Engineer: An isoleucine in a loop of our target, a RidA family protein, is surrounded by several side chains of the starting nanobody.

The target sequence is MQKDIISTDKAPQAIGTYSQAISVMGGTTVYLSGQIPLIPETMEMVEGDISTQIHQVFKNLTAVCEAADGDLNNIVKLNIFLTDLGHFPIVNTIMAQYFAQPYPARAAVGVKELPKAAQVEMDAVFVK

The nanobody starts as QVQLQESGGGLVEAGGSLRLSCLGSGLVSRLINVGWFRQAPGKEREFVASIIILDGITNYADSVKGRFTISRDNAKNTVYLQMSSLKPEDTAVYYCAGELRTLSQVWGQGTQVTVSS

This is the structural model for those sequences.
Amino acid sequence: MQKDIISTDKAPQAIGTYSQAISVMGGTTVYLSGQIPLIPETMEMVEGDISTQIHQVFKNLTAVCEAADGDLNNIVKLNIFLTDLGHFPIVNTIMAQYFAQPYPARAAVGVKELPKAAQVEMDAVFVK
Amino acid sequence: QVQLQESGGGLVEAGGSLRLSCLGSGLVSRLINVGWFRQAPGKEREFVASIIILDGITNYADSVKGRFTISRDNAKNTVYLQMSSLKPEDTAVYYCAGELRTLSQVWGQGTQVTVSS
């Protein structure tokens, strides 16, 4: 499996914790279903501020990545859904704690609502 | 509006050091990420280093790891790039760029760094 960053100054360049594009040749592609901040043992939403909830989402994604014999750095595309885009800077900060370069390709969108009234959900594409 | 202005560029001998500054003005509380990019003649602009303003978490291109340090002074609205062990291949125009909460970008005008052999 070969993974490369694609970048160009002819499009807005990546400043934050993301890449403009990731190219992958070979390997096994795994599509990760969306995760909301549920505690796996209780299936209840984690209590706390948005930072706590974002951490729980990354913990849940980590567990799925480990089941696929990898880790979060195998993620090549991350989609972030927020009911309040004002929380995006917090996601941006926390991502740097979980990912190393090359950062995944990324999209963040504001949505009207998420399952179980969650404030954040993420899905991803993983390649090993 | 947010504006960024680079300073500190110049001529330096190989092995030397230089510190670049990126001064923010205007609505600087809107910045979430700041980065340094560089462009050598005839080449595309490339990433050098970045810092998350809120948390101070840094990232570096492989080519500069261990030689360059990005830092911030939020009281002065300034992001620094400390460059050491400079090589001729570090010669470029260095740009400071910021990403806002809205995902809009602001770019400085650039400062020339020339490393002589």
């Amino acid at each position: 499996m070969q993974k490369d960053i694609i970048s160009t100054d002819k499009a807005p360049q990546a400043i934050g914790t993301y890449s403009q594009a990731i190219s992958v040749m070979g390997g096994t592609t795994v599509y990760l279903s969306g995760q909301i901040p549920l505690i796996p043992e209780t299936m209840e939403m984690v209590e706390g501020d948005i930072s706590t909830q974002i951490h729980q989402v990354f913990k849940n994604l980590t567990a799925v990545c480990e089941a696929a014999d990898g880790d979060l750095n195998n993620i090549v595309k991350l989609n972030i859904f927020l009911t309040d885009l004002g929380h995006f800077p917090i996601v941006n900060t926390i991502m740097a704690q979980y990912f190393a370069q090359p950062y995944p390709a990324r999209a963040a969108v504001g949505v009207k609502e998420l399952p179980k009234a969650a404030q954040v959900e993420m899905d991803a594409v993983f390649v090993k | 509006q947010v504006q960024l202005q680079e300073s500190g560029g110049g001529l330096v001998e190989a092995g030397g050091s230089l510190r670049l500054s990126c001064l923010g003005s205007g609505l600087v509380s809107r910045l979430i990420n700041v980065g340094w990019f560089r462009q050598a003649p005839g080449k595309e602009r490339e990433f050098v280093a970045s810092i998350i303003i809120l948390d101070g978490i840094t990232n570096y291109a492989d080519s500069v790891k261990g030689r360059f340090t990005i830092s911030r002074d939020n009281a002065k609205n300034t992001v620094y790039l400390q460059m050491s062990s400079l090589k001729p291949e570090d010669t470029a125009v260095y740009y400071c760029a910021g990403e806002l909460r809205t995902l809009s970008q602001v770019w400085g005008q650039g400062t020339q760094v020339t490393v002589s052999s």

How do the two meet?

Analyst: That residue is Ile15, numbering each chain sequentially rather than by an antibody scheme. The binder's Asn33, Phe37, Ala97, Glu99 and Gln105 gather around it, while CDR1 and CDR2 also reach the target helix running from Phe88 to Gln97. All structures and outcomes here are computed, and none has been checked by experiment.

Engineer: With the starting nanobody as the reference, what do Gly35Thr in CDR1 and Leu54His in CDR2 do?

Analyst: The mutant ranks lower. Gly35 only grazes target Ile15, as Leu54 does target Thr93. Threonine may need room that glycine leaves free, but the mutant has no reliable pose to confirm that.

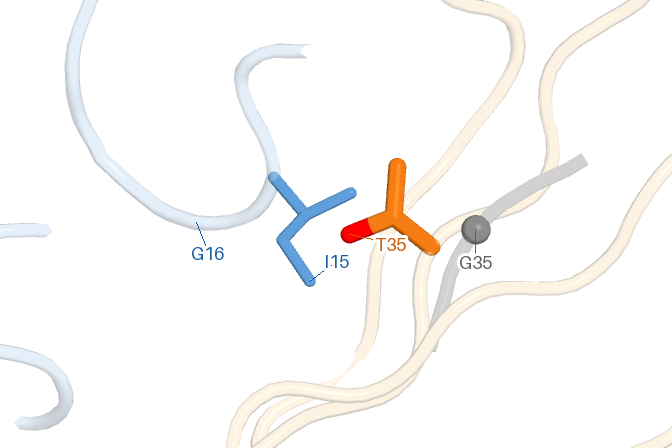
Gly35Thr near target Ile15 and Gly16, with the old side chain gray, the new one orange and target residues blue. In every panel, a dashed line is a polar contact in that particular model; some don't hold up in repeat predictions, and the text doesn't count them.

Engineer: What about Asn59Ser in CDR2 with Glu99Met in CDR3?

Analyst: Predicted binding is reduced. In the reference, Asn59 hydrogen-bonds to target Gln101, and Glu99 to target Tyr18. Serine is shorter and methionine lacks the carboxylate, so both bonds could suffer, though the new contacts are uncertain.

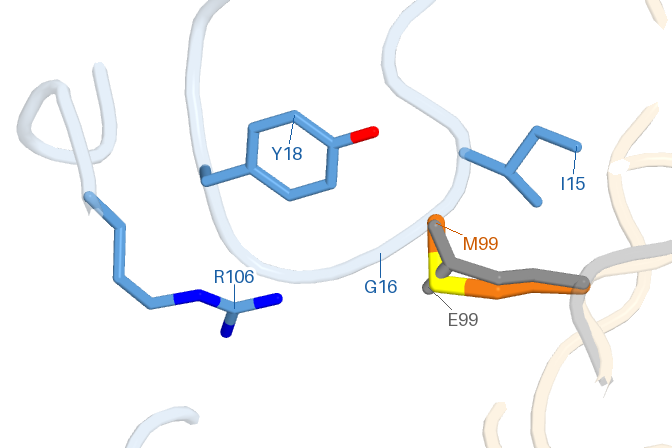
Glu99Met overlaid on the reference pose, with target Ile15, Gly16, Tyr18 and Arg106.

Engineer: And Asn59Val, with Gly98Lys and Gln105Ser in CDR3?

Analyst: The combination is predicted to be harmful, and its placement is unclear. Gln105 normally lies against target Pro12 and Ile15 and bonds to the backbone of Gln13. Serine may fall short, valine cannot make asparagine's side-chain bond, and lysine could crowd target Ile15.

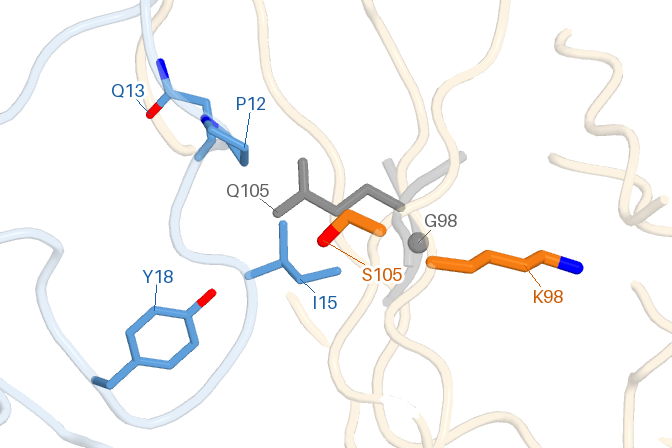
Gln105Ser and Gly98Lys beside target Pro12, Gln13, Ile15 and Tyr18.

Engineer: Suppose CDR3 takes Ala97Thr, Glu99Gln and Leu103Phe.

Analyst: The modelled interaction gets weaker. Ala97 and Glu99 rest on target Ile15, and Leu103 on target Phe88. Added bulk or lost charge could matter, but with three replacements and no dependable pose, the cause stays open.

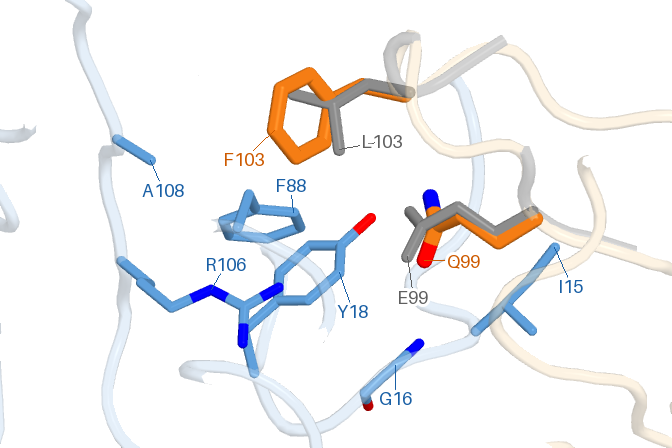
Glu99Gln and Leu103Phe overlaid on the reference pose, near target Ile15, Tyr18 and Phe88.

Engineer: How does Ile32Tyr in CDR1 fare with Ala97Glu?

Analyst: It ranks lower, without a clear binding arrangement. Ile32 covers target Phe88 and Pro89, where tyrosine may be too large. Glutamate would also put a charge against the target's nonpolar Ile15.

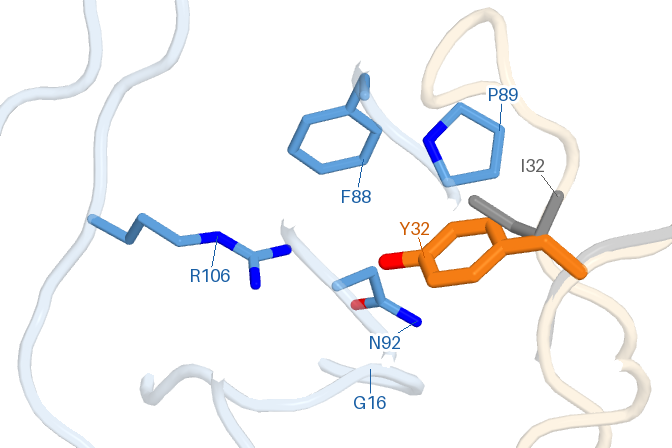
Ile32Tyr overlaid on the reference pose, near target Phe88, Pro89 and Asn92.

Engineer: What follows from Ser50Val in CDR2 plus Glu99Thr?

Analyst: Predicted binding is reduced. Ser50 hardly reaches target Ile15, whereas Glu99 both touches it and bonds to target Tyr18. Threonine is probably too short to do both, although the mutant cannot be placed with confidence.

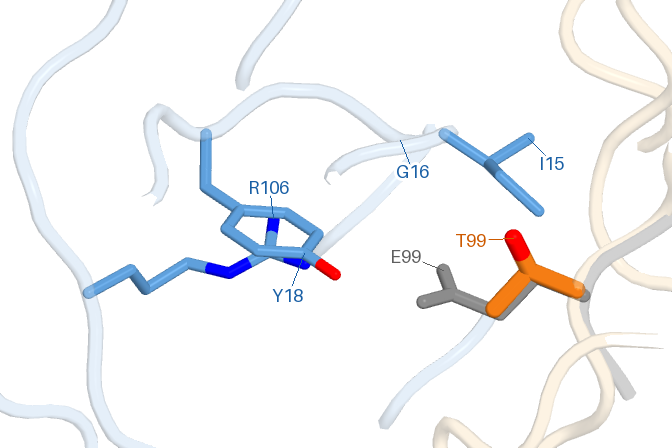
Glu99Thr overlaid on the reference pose, with target Ile15, Gly16, Tyr18 and Arg106.

Engineer: And Asn59Tyr with Leu103Ile?

Analyst: That pair is predicted to be damaging. Asn59 fits against target Gln101 and Tyr103, where a ring might not, and isoleucine's earlier branch could alter the fit to target Phe88. No trustworthy pose separates these possibilities.

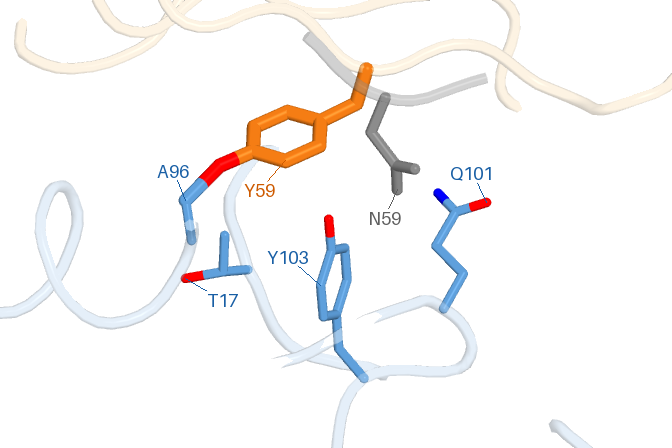
Asn59Tyr among target Thr17, Ala96, Gln101 and Tyr103.

Engineer: What about Ile52Val in CDR2 with Gly98Asp?

Analyst: The modelled interaction weakens, and the geometry is uncertain. Valine trims a side chain that leans on target Thr93, while aspartate brings charge close to target Ile15. Either could be costly.

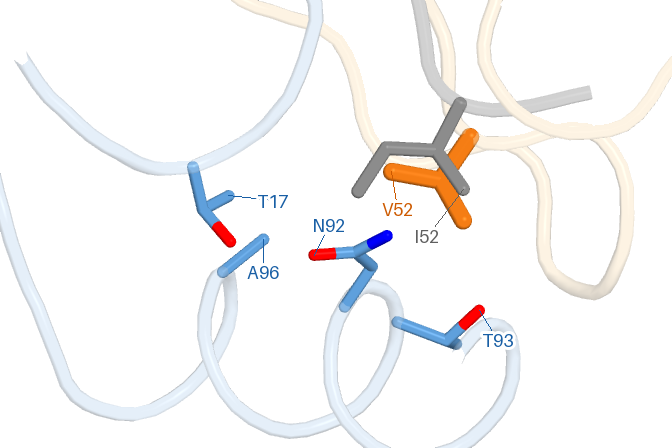
Ile52Val with target Thr17, Asn92, Thr93 and Ala96.

Engineer: How about Asp55Pro in CDR2 with Leu103Met?

Analyst: This mutant ranks far higher and becomes the reference. Asp55 presses on target Thr93, whereas proline only brushes the helix. Methionine keeps the contact with target Phe88. Elsewhere, binder Ile32 trades target Pro89 for Asn92, binder Ile52 trades target Thr93 for Gly16, and framework Glu44 gains a bond to the backbone of target Asp9. Proline may stiffen CDR2, or flexible methionine may fit better, but neither is tested alone.

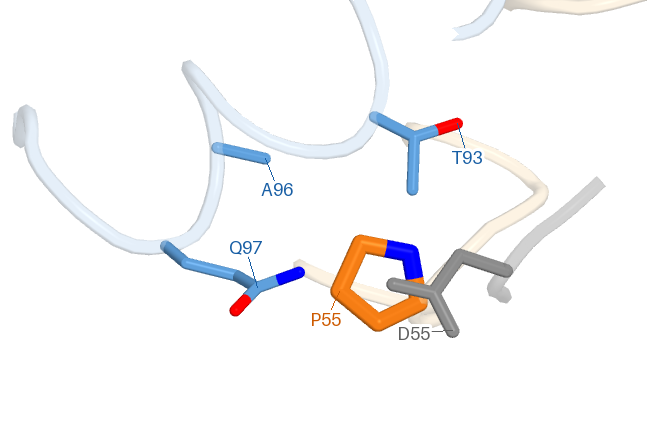
Asp55Pro beside target Thr93, Ala96 and Gln97.

Engineer: From there, what do Ile32Leu and the CDR2 replacement Ile57Thr do?

Analyst: They are predicted to be helpful, and both are kept. Leu32 holds target Asn92 and recovers Pro89, perhaps because it branches farther out. Thr57 largely gives up isoleucine's contact with target Ala96, and binder Glu99 now also nestles against target Tyr18.

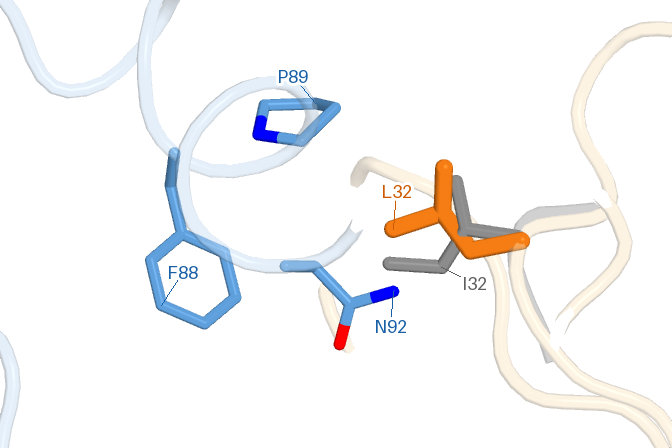
Ile32Leu with target Phe88, Pro89 and Asn92.

Engineer: And Leu32Arg with Met103Gly?

Analyst: Predicted binding is sharply reduced, with no convincing pose. Glycine removes the side chain covering target Phe88, and arginine puts a long, charged group by target Pro89 and Asn92. Both plausibly undermine nonpolar contact with the helix.

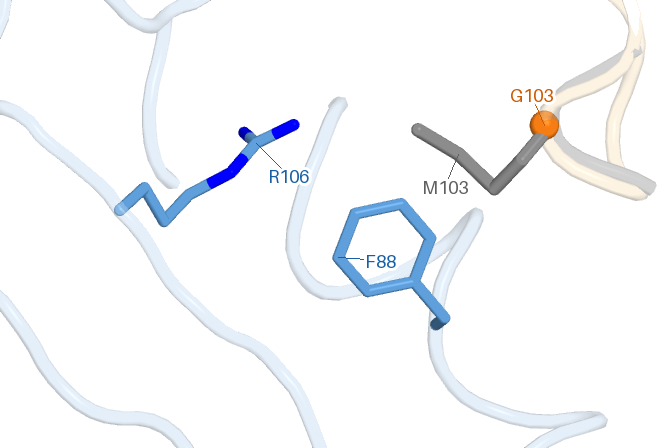
Met103Gly overlaid on the reference pose, with target Phe88 and Arg106.

Engineer: Take one replacement in each CDR: Asn33Asp, Ile53Leu and Arg101Lys.

Analyst: The modelled interaction gets stronger, so all three join the reference. Like asparagine, Asp33 touches target Ile15 and Gly16 and bonds to Asn92. Lys101 lies on target Pro89 as arginine does, and position 53 makes no steady contact either way. Binder Pro55 loses touch with target Ala96. These contacts do not explain the gain.

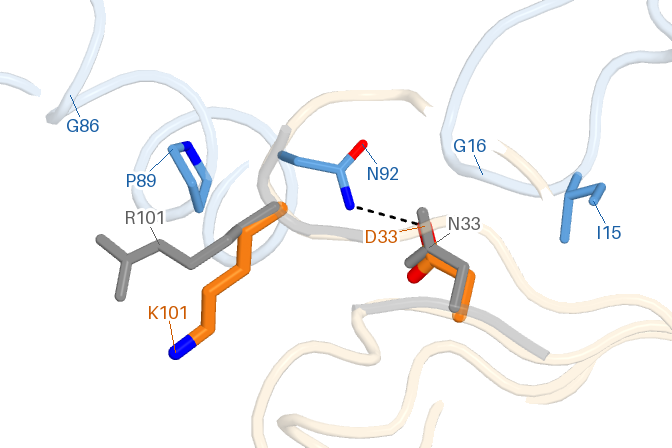
Asn33Asp and Arg101Lys with target Ile15, Gly16, Gly86, Pro89 and Asn92.

Engineer: What happens with Leu32Tyr and Thr57Met?

Analyst: The mutant ranks far lower. Tyr32 still meets target Pro89 and Asn92, and Met57 sits more firmly on target Ala96 than threonine does. However, binder Asp33 and Ile52 both lose target Gly16, and framework Arg45 loses its backbone bond to target Gln13. Extra bulk at the helix may lever the binder off the loop.

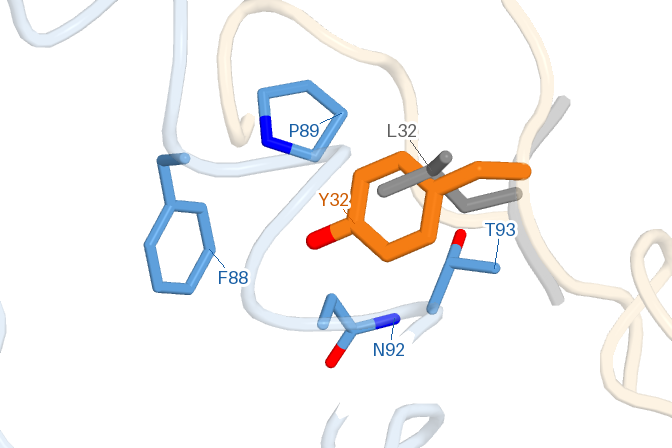
Leu32Tyr beside target Phe88, Pro89, Asn92 and Thr93.

Engineer: And Thr57Ile with Gln105Asp?

Analyst: They are predicted to be very damaging, and the pose is unresolved. Isoleucine restores the starting residue near target Ala96. Aspartate is shorter than glutamine and cannot donate a side-chain hydrogen bond, so it may lose both target Ile15 and the backbone of Gln13.

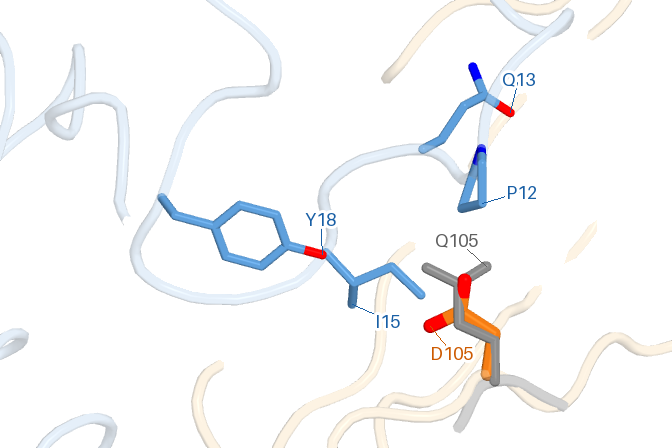
Gln105Asp overlaid on the reference pose, with target Pro12, Gln13, Ile15 and Tyr18.

Engineer: How do Asn59Thr and Gly98Ile compare?

Analyst: The modelled interaction gets much weaker. In this reference, Asn59 touches target Gln101 and bonds to Tyr103, while Gly98 skims target Ile15. Threonine may miss that bond and isoleucine may not fit, though no reliable structure shows either.

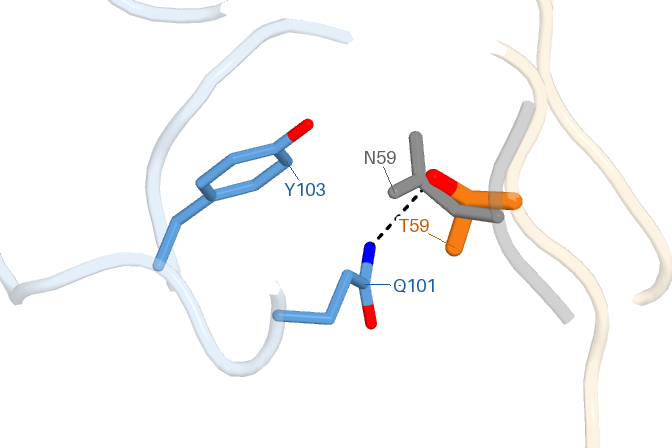
Asn59Thr with target Gln101 and Tyr103.

Engineer: What about Leu32Ser with Gln105Leu?

Analyst: Predicted binding is greatly reduced, leaving the new contacts unknown. Serine offers target Pro89 little nonpolar surface, and leucine cannot reproduce glutamine's bond to the backbone of target Gln13.

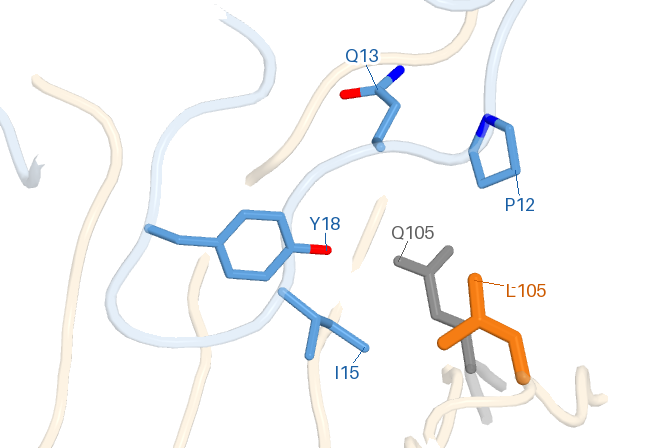
Gln105Leu beside target Pro12, Gln13, Ile15 and Tyr18.

Engineer: Which design ranks highest overall?

Analyst: The one carrying Ile32Leu, Asn33Asp, Ile53Leu, Asp55Pro, Ile57Thr, Arg101Lys and Leu103Met. It ranks far above the start, with a confidently predicted interface.

Its sequence is QVQLQESGGGLVEAGGSLRLSCLGSGLVSRLLDVGWFRQAPGKEREFVASIILLPGTTNYADSVKGRFTISRDNAKNTVYLQMSSLKPEDTAVYYCAGELKTMSQVWGQGTQVTVSS

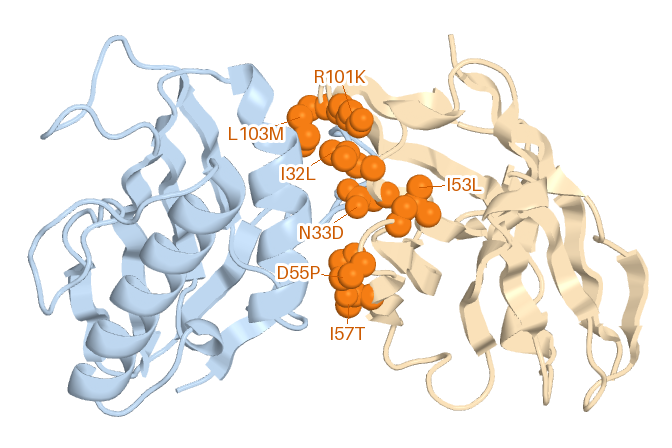
The final complex, target pale blue and binder pale orange, with side chains that differ from the start as orange spheres.

Engineer: So what does this target want from a binder?

Analyst: The predictions favor enclosing target Ile15 while making hydrogen bonds around it. Binder Asp33, Glu99 and Gln105 all touch it and bond, respectively, to target Asn92, Tyr18 and the Gln13 backbone. The framework contributes too: aromatic Phe37 and Trp107 lie on target Gln13, and Glu44 and Arg45 hold target Asp9 through bonds involving backbone.

Along the target helix, they favor medium-sized nonpolar side chains, with binder Leu32 on Pro89 and binder Met103 on Phe88. In CDR2, they favor light contact from Pro55 and Thr57, with Asn59 bonding to target Tyr103.

They disfavor replacing binder Asn59, Glu99 or Gln105, enlarging Gly35, Ala97 or Gly98, and putting tyrosine, arginine or serine at position 32. Every mutant combines replacements, so each of these preferences is an inference from combinations.